Client: A loop proline sits amid the binding site on my target, a bacterial 2Fe-2S iron-sulfur cluster binding domain-containing protein.

The target sequence is: MQRLRINGEQVAVEVRGAESLAAVLRDRVGLTGTKIACERGECGACTVLVEGRPTMSCIQPAALVAGEVETIEGLADEIRDLREEFADRGAFQCGFCTPGQLVRAAALLREEAARAGLDPDVVRHQMSGNICRCTGYQAIVAAVVDVAERRAGADA

My starting minibinder, of 66 residues, is: SPERAYINRLIEEVEDIVYKNPPISEAQFRRGLELQTLLSSMELNARQRRAAHRLFRRLDEYDEQQ

Here is the predicted structure of the unmutated complex.
Amino acid sequence: MQRLRINGEQVAVEVRGAESLAAVLRDRVGLTGTKIACERGECGACTVLVEGRPTMSCIQPAALVAGEVETIEGLADEIRDLREEFADRGAFQCGFCTPGQLVRAAALLREEAARAGLDPDVVRHQMSGNICRCTGYQAIVAAVVDVAERRAGADA
Amino acid sequence: SPERAYINRLIEEVEDIVYKNPPISEAQFRRGLELQTLLSSMELNARQRRAAHRLFRRLDEYDEQQ
Repeated sequence: MQRLRINGEQVAVEVRGAESLAAVLRDRVGLTGTKIACERGECGACTVLVEGRPTMSCIQPAALVAGEVETIEGLADEIRDLREEFADRGAFQCGFCTPGQLVRAAALLREEAARAGLDPDVVRHQMSGNICRCTGYQAIVAAVVDVAERRAGADA
Repeated sequence: SPERAYINRLIEEVEDIVYKNPPISEAQFRRGLELQTLLSSMELNARQRRAAHRLFRRLDEYDEQQ
């Protein structure tokens, strides 16, 4: 029996040796917002945060997780403005890839450098690992840049 | 970049485990778990993600054989 801290709560699960964090989240905890599409290595749909770091949960052994796990469900309040901006720009092209993109963007927006706003080229580079066949970068990058600027203005 | 070179070296280890004749050894299994943990928070390209996913399948096969 292993105890994981998921979205601020302790969860007791039995974890097998190589069992992935994604499988535990989806199949044992019921947090299905984490998507698994990594058979071809095409997108970061399984991205969650572990100790605030974007982590591909589909290849992270659950037994070796150290620290808090944050999924799209646990980030919902923090990223409300980001989800609204994605919707406004039509960046919701595929429900499969969008959760991982939002999680990755949430981590980027938490960085100290983002408090002064984000360069579109930096966002493009940092989001490149969450490529979706259905969605171009333009709407996603613009949404993240705009949210960073609005948060920076609010902190001023 | 130093980070790219480090990722490439880790991926080479992944590939050494994945593409050798099965079954993997216990030492390779333990190293594989470490490699997966290191790589899970790194920015991998599509080829590298496929390699890491194939390693996971080898690790899962090892668990089933125990």

Consultant: The structures and each mutation's effect are inferred from computer predictions, not measured. Each trial mutates the best binder so far, the parent.

Client: Trial 1 is Glu43Met, in a binder loop, where the glutamate forms a salt bridge with target Arg104. Does it bring stronger predicted binding?

Consultant: Yes, far stronger, and it becomes the parent. Met43 only grazes target Arg104, His125, Gln126, Ser128 and Gly129, and binder Arg49 loses its hydrogen bond to target Gly41. The contacts don't explain the gain, though this spot may prefer a nonpolar side chain.

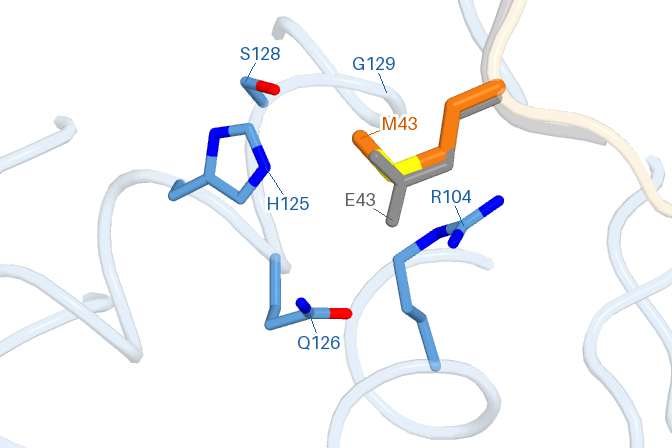
Glu43Met near target Arg104, His125 and Gln126, with the old side chain gray, the new one orange and target residues blue. In every panel, a dashed line is a polar contact in that particular model; a bond that most other predictions lack is treated as absent in the text.

Client: Trial 2 combines Thr37Ser, Arg49Leu and Phe56Met. The threonine hydrogen-bonds to target Gln60, the arginine meets target Gly41 and Gly129, and the phenylalanine touches target Ser20. Is predicted strength sacrificed?

Consultant: Yes, heavily, so the parent stays. The variant cannot be placed reliably on the target, and no single mutation can be blamed.

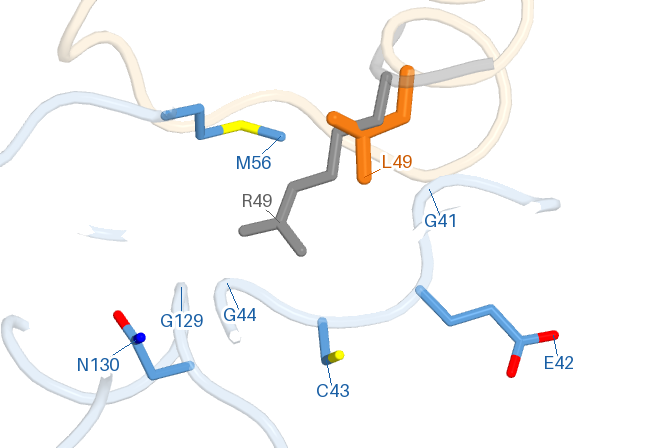
Arg49Leu, laid onto the parent's pose, near target Gly41, Met56 and Gly129.

Client: Trial 3 joins Arg49Leu to Phe29Gln and Arg50Thr. Binder Phe29 rests against target Gly17 and Ala18, and binder Arg50 against target Arg40. Does predicted binding match, exceed or fall short of the parent's?

Consultant: It falls far short. Binder Leu49 touches target Cys43, but the glutamine and threonine find no lasting partner. Losing those contacts and Arg49's hydrogen bond may all contribute.

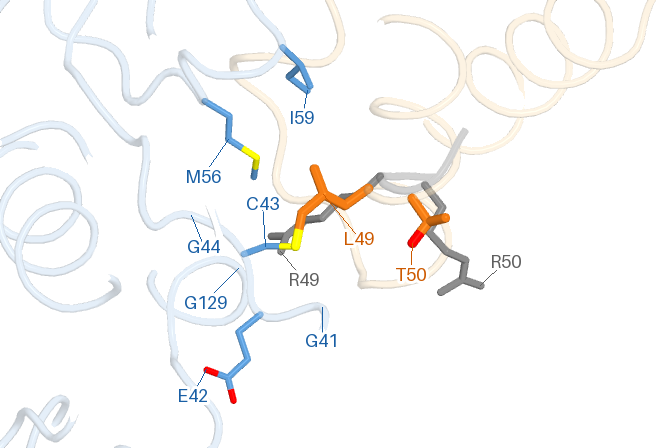
Arg49Leu and Arg50Thr near target Gly41, Cys43 and Met56.

Client: Trial 4 is Ser41Trp, in helix 2, where the serine brushes target Arg53, Pro54 and Thr55. Would you expect better or worse binding?

Consultant: Far worse, by the prediction, with no dependable placement. There is probably too little room for tryptophan beside that target strand.

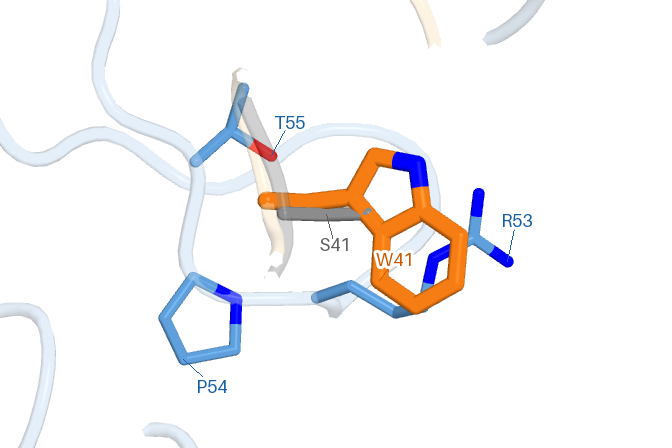
Ser41Trp, laid onto the parent's pose, beside target Arg53, Pro54 and Thr55.

Client: Trial 5 is Gln36Ser, shortening a helix 2 residue that lies against target Ile59 and Pro61. Is complex formation favored or disfavored in the model?

Consultant: Favored, and this is the new parent. Ser36 keeps the proline contact, while binder Phe56 gains target Ala18, Ile59 and Pro61. The smaller side chain may let that ring settle in.

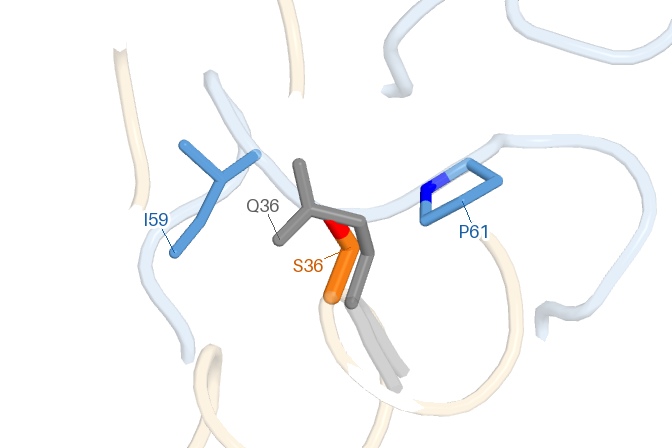
Gln36Ser beside target Ile59 and Pro61.

Client: Trial 6 makes Leu33Phe, Met43Ile and Phe56Val. The leucine touches target Ala18 and Pro61, the methionine target Gln126, and the phenylalanine target residues 18 to 20 and 59 to 61. Does predicted binding strengthen?

Consultant: No, it weakens greatly. Binder Phe33 reaches more residues and Ile43 keeps its partner, but Val56 retains only target Ile59, and both salt bridges to target Arg16 vanish. Losing the ring's broad coverage is a plausible cause, though not isolated.

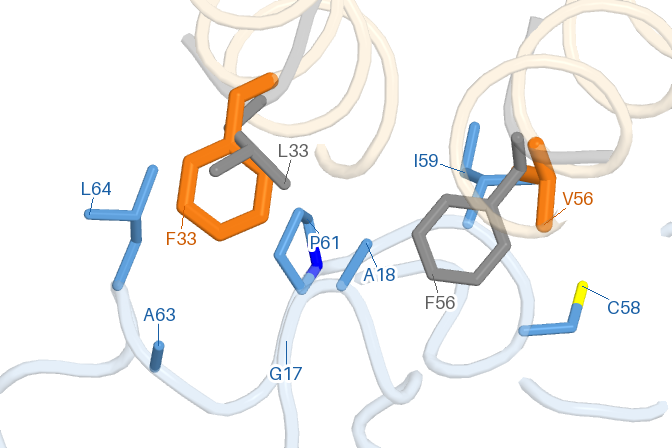
Leu33Phe and Phe56Val among target Ala18, Ile59, Pro61 and Leu64.

Client: Trial 7 revisits two of those positions with Leu33Ile and Phe56Leu, adding Leu59Glu, whose leucine skims target Ala18. Does that cost predicted strength?

Consultant: Yes, a great deal. No trustworthy arrangement emerges, so I can only suspect that reshaped nonpolar side chains and an added charge fit poorly around target Ala18.

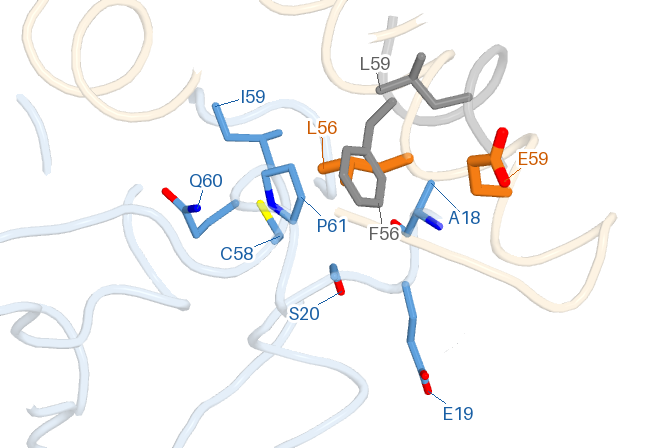
Phe56Leu and Leu59Glu, laid onto the parent's pose, near target Ala18, Ile59 and Pro61.

Client: Trial 8 is Ala46Thr, Arg49Tyr and Arg50Gln, in helix 3. The alanine grazes target Gly41, Arg49 hydrogen-bonds to the target backbone at Cys43 and Gly129, and Arg50 touches target Arg40. Is the parent's predicted binding retained?

Consultant: Roughly, yes, and the parent stays. Tyr49 lies against target Gly41, Met56 and Cys58, while the other two just brush that glycine. Packing can apparently replace the arginine's hydrogen bonds.

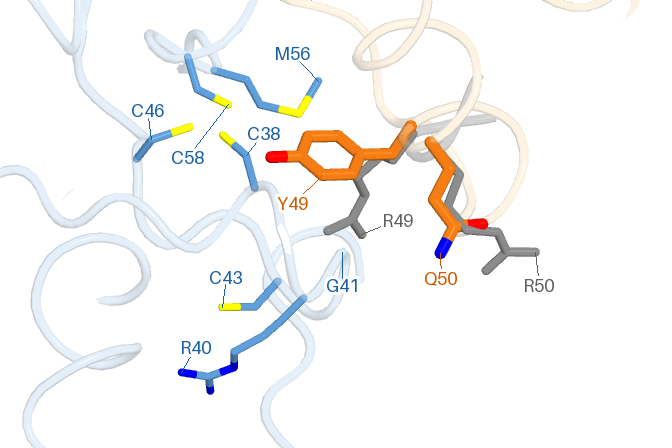
Arg49Tyr and Arg50Gln near target Arg40, Gly41, Met56 and Cys58.

Client: Trial 9 changes that arginine through Arg49Met, alongside Asp60Gln and Asp63Glu. Both aspartates form salt bridges with target Arg16, and Asp63 also bonds to the target backbone at Gly17 and Ala18. Is modelled binding better or worse?

Consultant: Better, and all three carry forward. Met49 rests on target Gly41 and Met56, and binder Gln60 hydrogen-bonds to the backbone of target Ala18. Glu63 keeps the aspartate's interactions and adds packing and a backbone hydrogen bond with target Arg16. Its longer reach may help, but the gain belongs to the group.

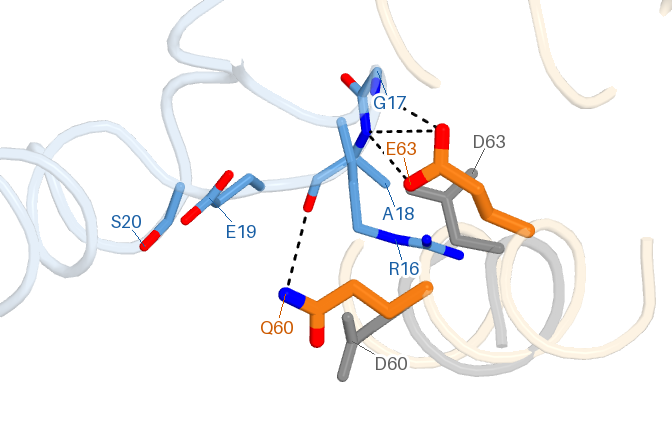
Asp63Glu and Asp60Gln beside target Arg16, Gly17 and Ala18.

Client: Trial 10 has Ser41Asp, Arg50Tyr and Leu59Glu. The serine lightly touches target Pro54 and Thr55, the arginine target Arg40, and the leucine target Ala18. Do predictions favor this complex?

Consultant: They strongly disfavor it, leaving its geometry uncertain. Lightly touching positions may still be too enclosed for an acid, though the mutations aren't separated.

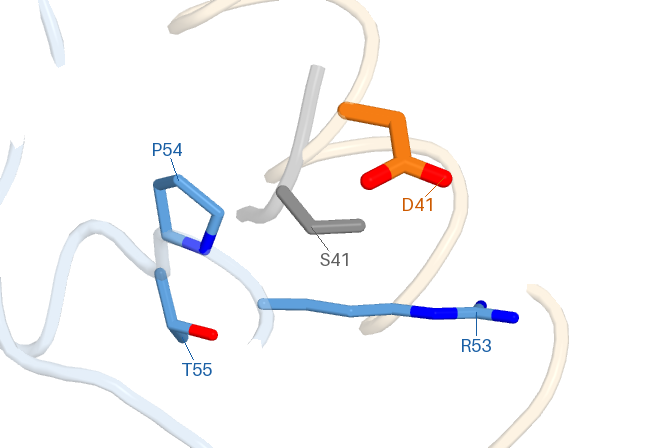
Ser41Asp beside target Arg53, Pro54 and Thr55.

Client: Trial 11 is Glu34Val, Ser36His and Arg57Tyr. The old residues respectively graze Leu64, touch Pro61 and form a salt bridge with Glu39, all on the target. Is stronger binding predicted?

Consultant: No, far weaker binding is expected, without a credible docking. Histidine might crowd the space that serine opened, and the missing salt bridge could also matter.

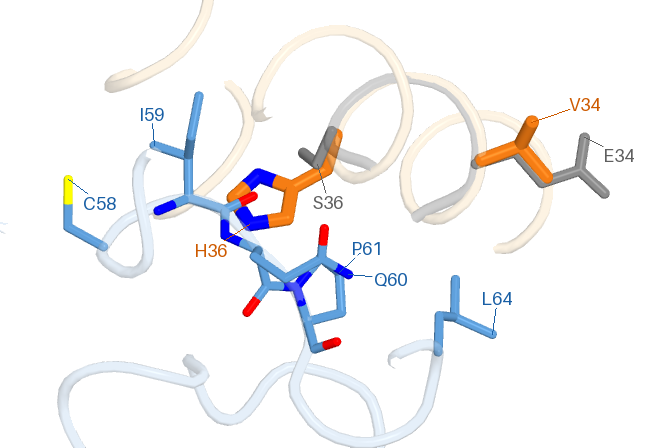
Ser36His and Glu34Val, laid onto the parent's pose, near target Ile59, Pro61 and Leu64.

Client: Trial 12 brings Arg50Met, Arg57Leu and Glu63Thr. The arginines respectively skim target Arg40 and pair with target Glu39, while the glutamate holds target Arg16 through Ala18. Is predicted strength given up?

Consultant: Yes, it drops. Met50 still skims its neighbor, Leu57 has no stable partner, and Thr63 touches only target Gly17. Binder Gln60 also loses its hydrogen bond. Removing two salt bridges and those backbone bonds likely contributes.

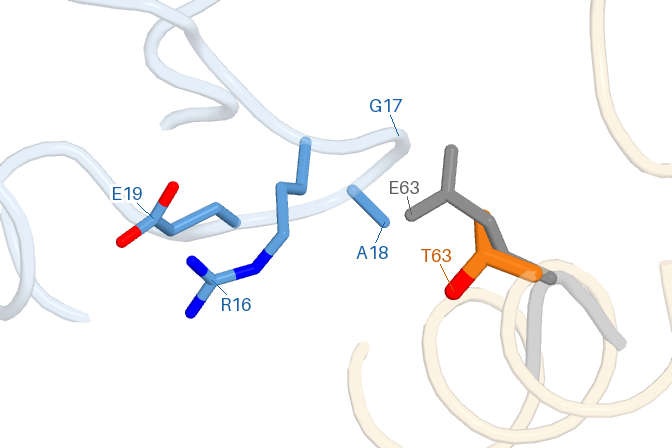
Glu63Thr near target Arg16, Gly17 and Ala18.

Client: Trial 13 alters the same salt-bridging residues with Arg57Gln and Glu63Gly, plus Leu33Trp, where leucine covers target Gly17, Ala18 and Pro61. How does expected binding measure up to the parent's?

Consultant: It falls far below. Trp33 additionally reaches target Ala63 and Leu64, but the other two disengage, and binder Phe29, Phe56 and Gln60 lose interactions with target Ala18. Extra bulk seemingly cannot compensate for a loosened hold on that loop.

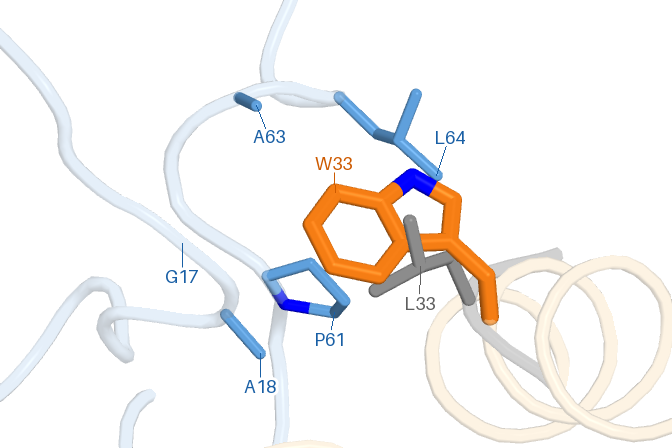
Leu33Trp among target Ala18, Pro61, Ala63 and Leu64.

Client: Trial 14 is Leu33Gly alone, removing that same leucine side chain. Would predicted binding be better or worse?

Consultant: Much worse. Gly33 scarcely reaches target Pro61 and Leu64, and binder Phe29, Gln60 and Glu63 each lose an interaction with the target's Arg16 to Ala18 loop. Leucine probably braces this region, and glycine may also destabilize the helix.

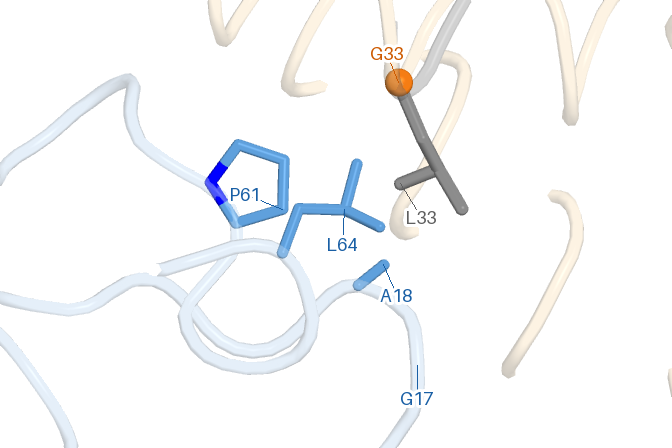
Leu33Gly near target Gly17, Ala18, Pro61 and Leu64.

Client: Trial 15 puts an acid there, Leu33Glu. Is the modelled complex favored or disfavored?

Consultant: Disfavored. Glu33 trades the leucine's partners for target Leu64, and binder Phe29 and Phe56 lose target Ala18. A carboxylate likely suits this nonpolar patch poorly.

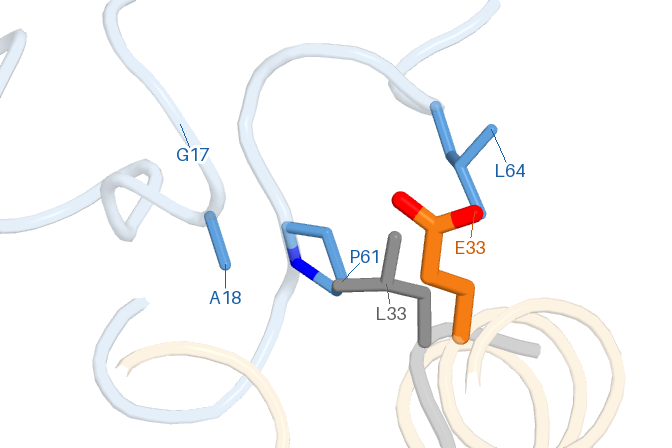
Leu33Glu near target Gly17, Ala18, Pro61 and Leu64.

Client: Trial 16 is Met49Ala, His53Arg and Phe56Met. The methionine touches target Gly41 and Met56, the histidine target Cys58 and Ile59, and the phenylalanine spans the target's Ala18 and Pro61 loops. Does computed binding get stronger?

Consultant: No, it about matches the parent, which stays. Ala49 makes little contact, while binder Met56 keeps target Ser20, Ile59 and Pro61. Arg53 retains the histidine's partners and hydrogen-bonds to the backbone of target Cys38, perhaps offsetting the lost packing.

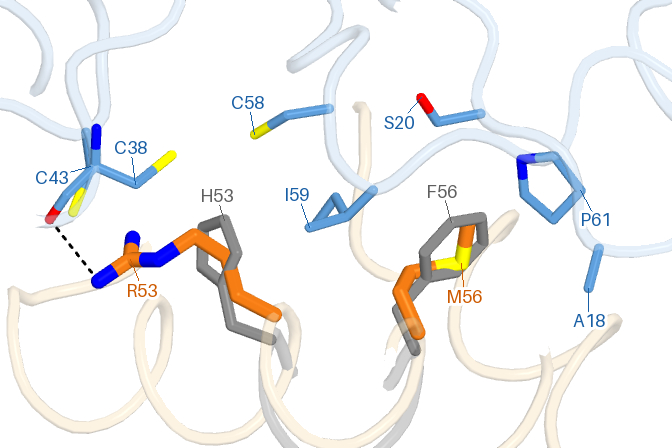
Phe56Met and His53Arg among target Ser20, Cys38, Ile59 and Pro61.

Client: Trial 17 is Met43Ile alone, where methionine lies loosely by target Arg104, His125, Gln126, Ser128 and Gly129. Does it sacrifice predicted strength?

Consultant: No, strength is about preserved, and the parent is kept. Ile43 settles against target Gln126, suggesting that either nonpolar side chain serves.

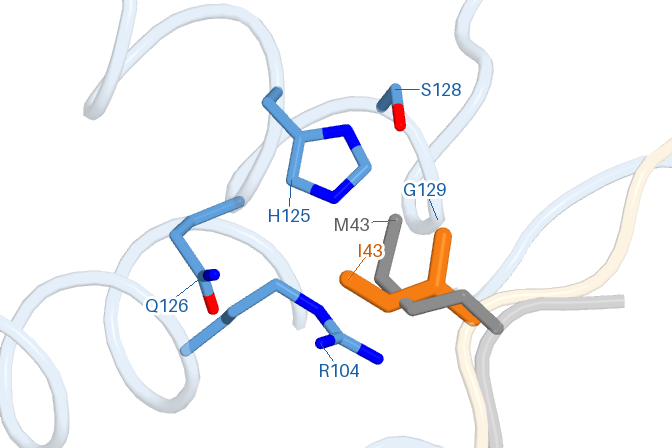
Met43Ile near target Arg104, His125 and Gln126.

Client: Trial 18 is Gln60Glu, replacing the binder glutamine that bonds to the backbone of target Ala18. Does predicted binding hold, rise or fall?

Consultant: It roughly holds, and the parent stays. Glu60 only grazes that alanine, while binder Met49 and Ala52 gain target Ile59. The hydrogen bond seems dispensable.

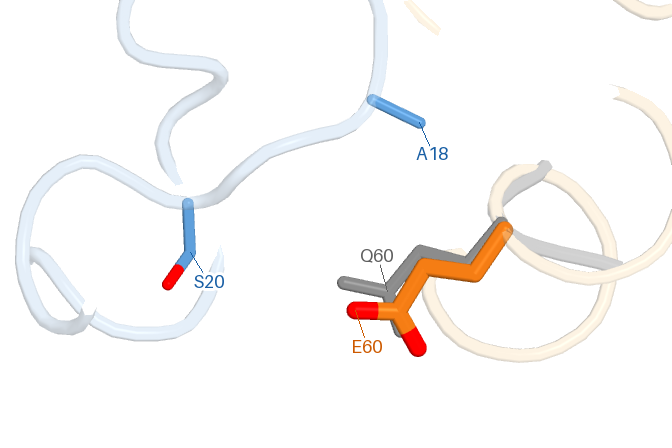
Gln60Glu near target Ala18 and Ser20.

Client: Which design is best overall?

Consultant: The one from trial 9, carrying Gln36Ser, Glu43Met, Arg49Met, Asp60Gln and Asp63Glu. It is predicted to bind far better than the start, with a confidently modelled interface.

Its sequence is: SPERAYINRLIEEVEDIVYKNPPISEAQFRRGLELSTLLSSMMLNARQMRAAHRLFRRLQEYEEQQ

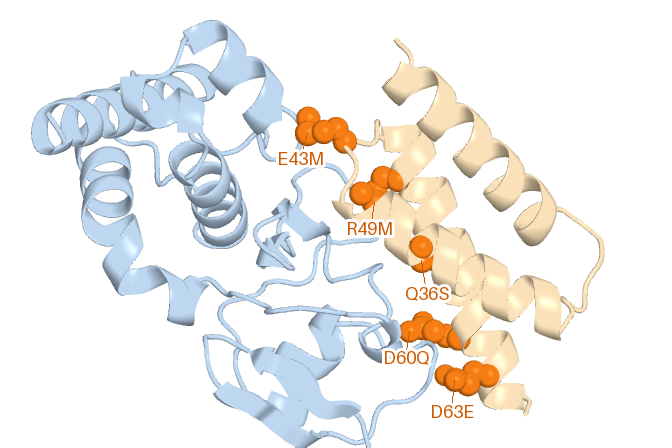
The final complex, with the target pale blue, the binder pale orange and side chains changed from the start as orange spheres.

Client: What does this target want from a binder?

Consultant: The predictions favor nonpolar cover over target Ala18, Ile59 and Pro61, supplied by binder Phe29, Leu33 and Phe56, with a small serine at 36. Binder Thr37 and Ser40 hydrogen-bond to target Gln60, though neither is tested alone. Binder position 43 does better with methionine than glutamate, and isoleucine also serves.

Around that core, the favored design pairs binder Glu63 with target Arg16 and the adjoining backbone, and binder Arg57 with target Glu39, on evidence from combined mutations. Binder position 60 accepts glutamine or glutamate, and 49, 53 and 56 tolerate some changes in combination.

The predictions argue against glycine or glutamate at binder position 33 and tryptophan at 41. More tentatively, they discourage bulk at 36, valine at 56, acids at 41 or 59, and removing both salt bridges.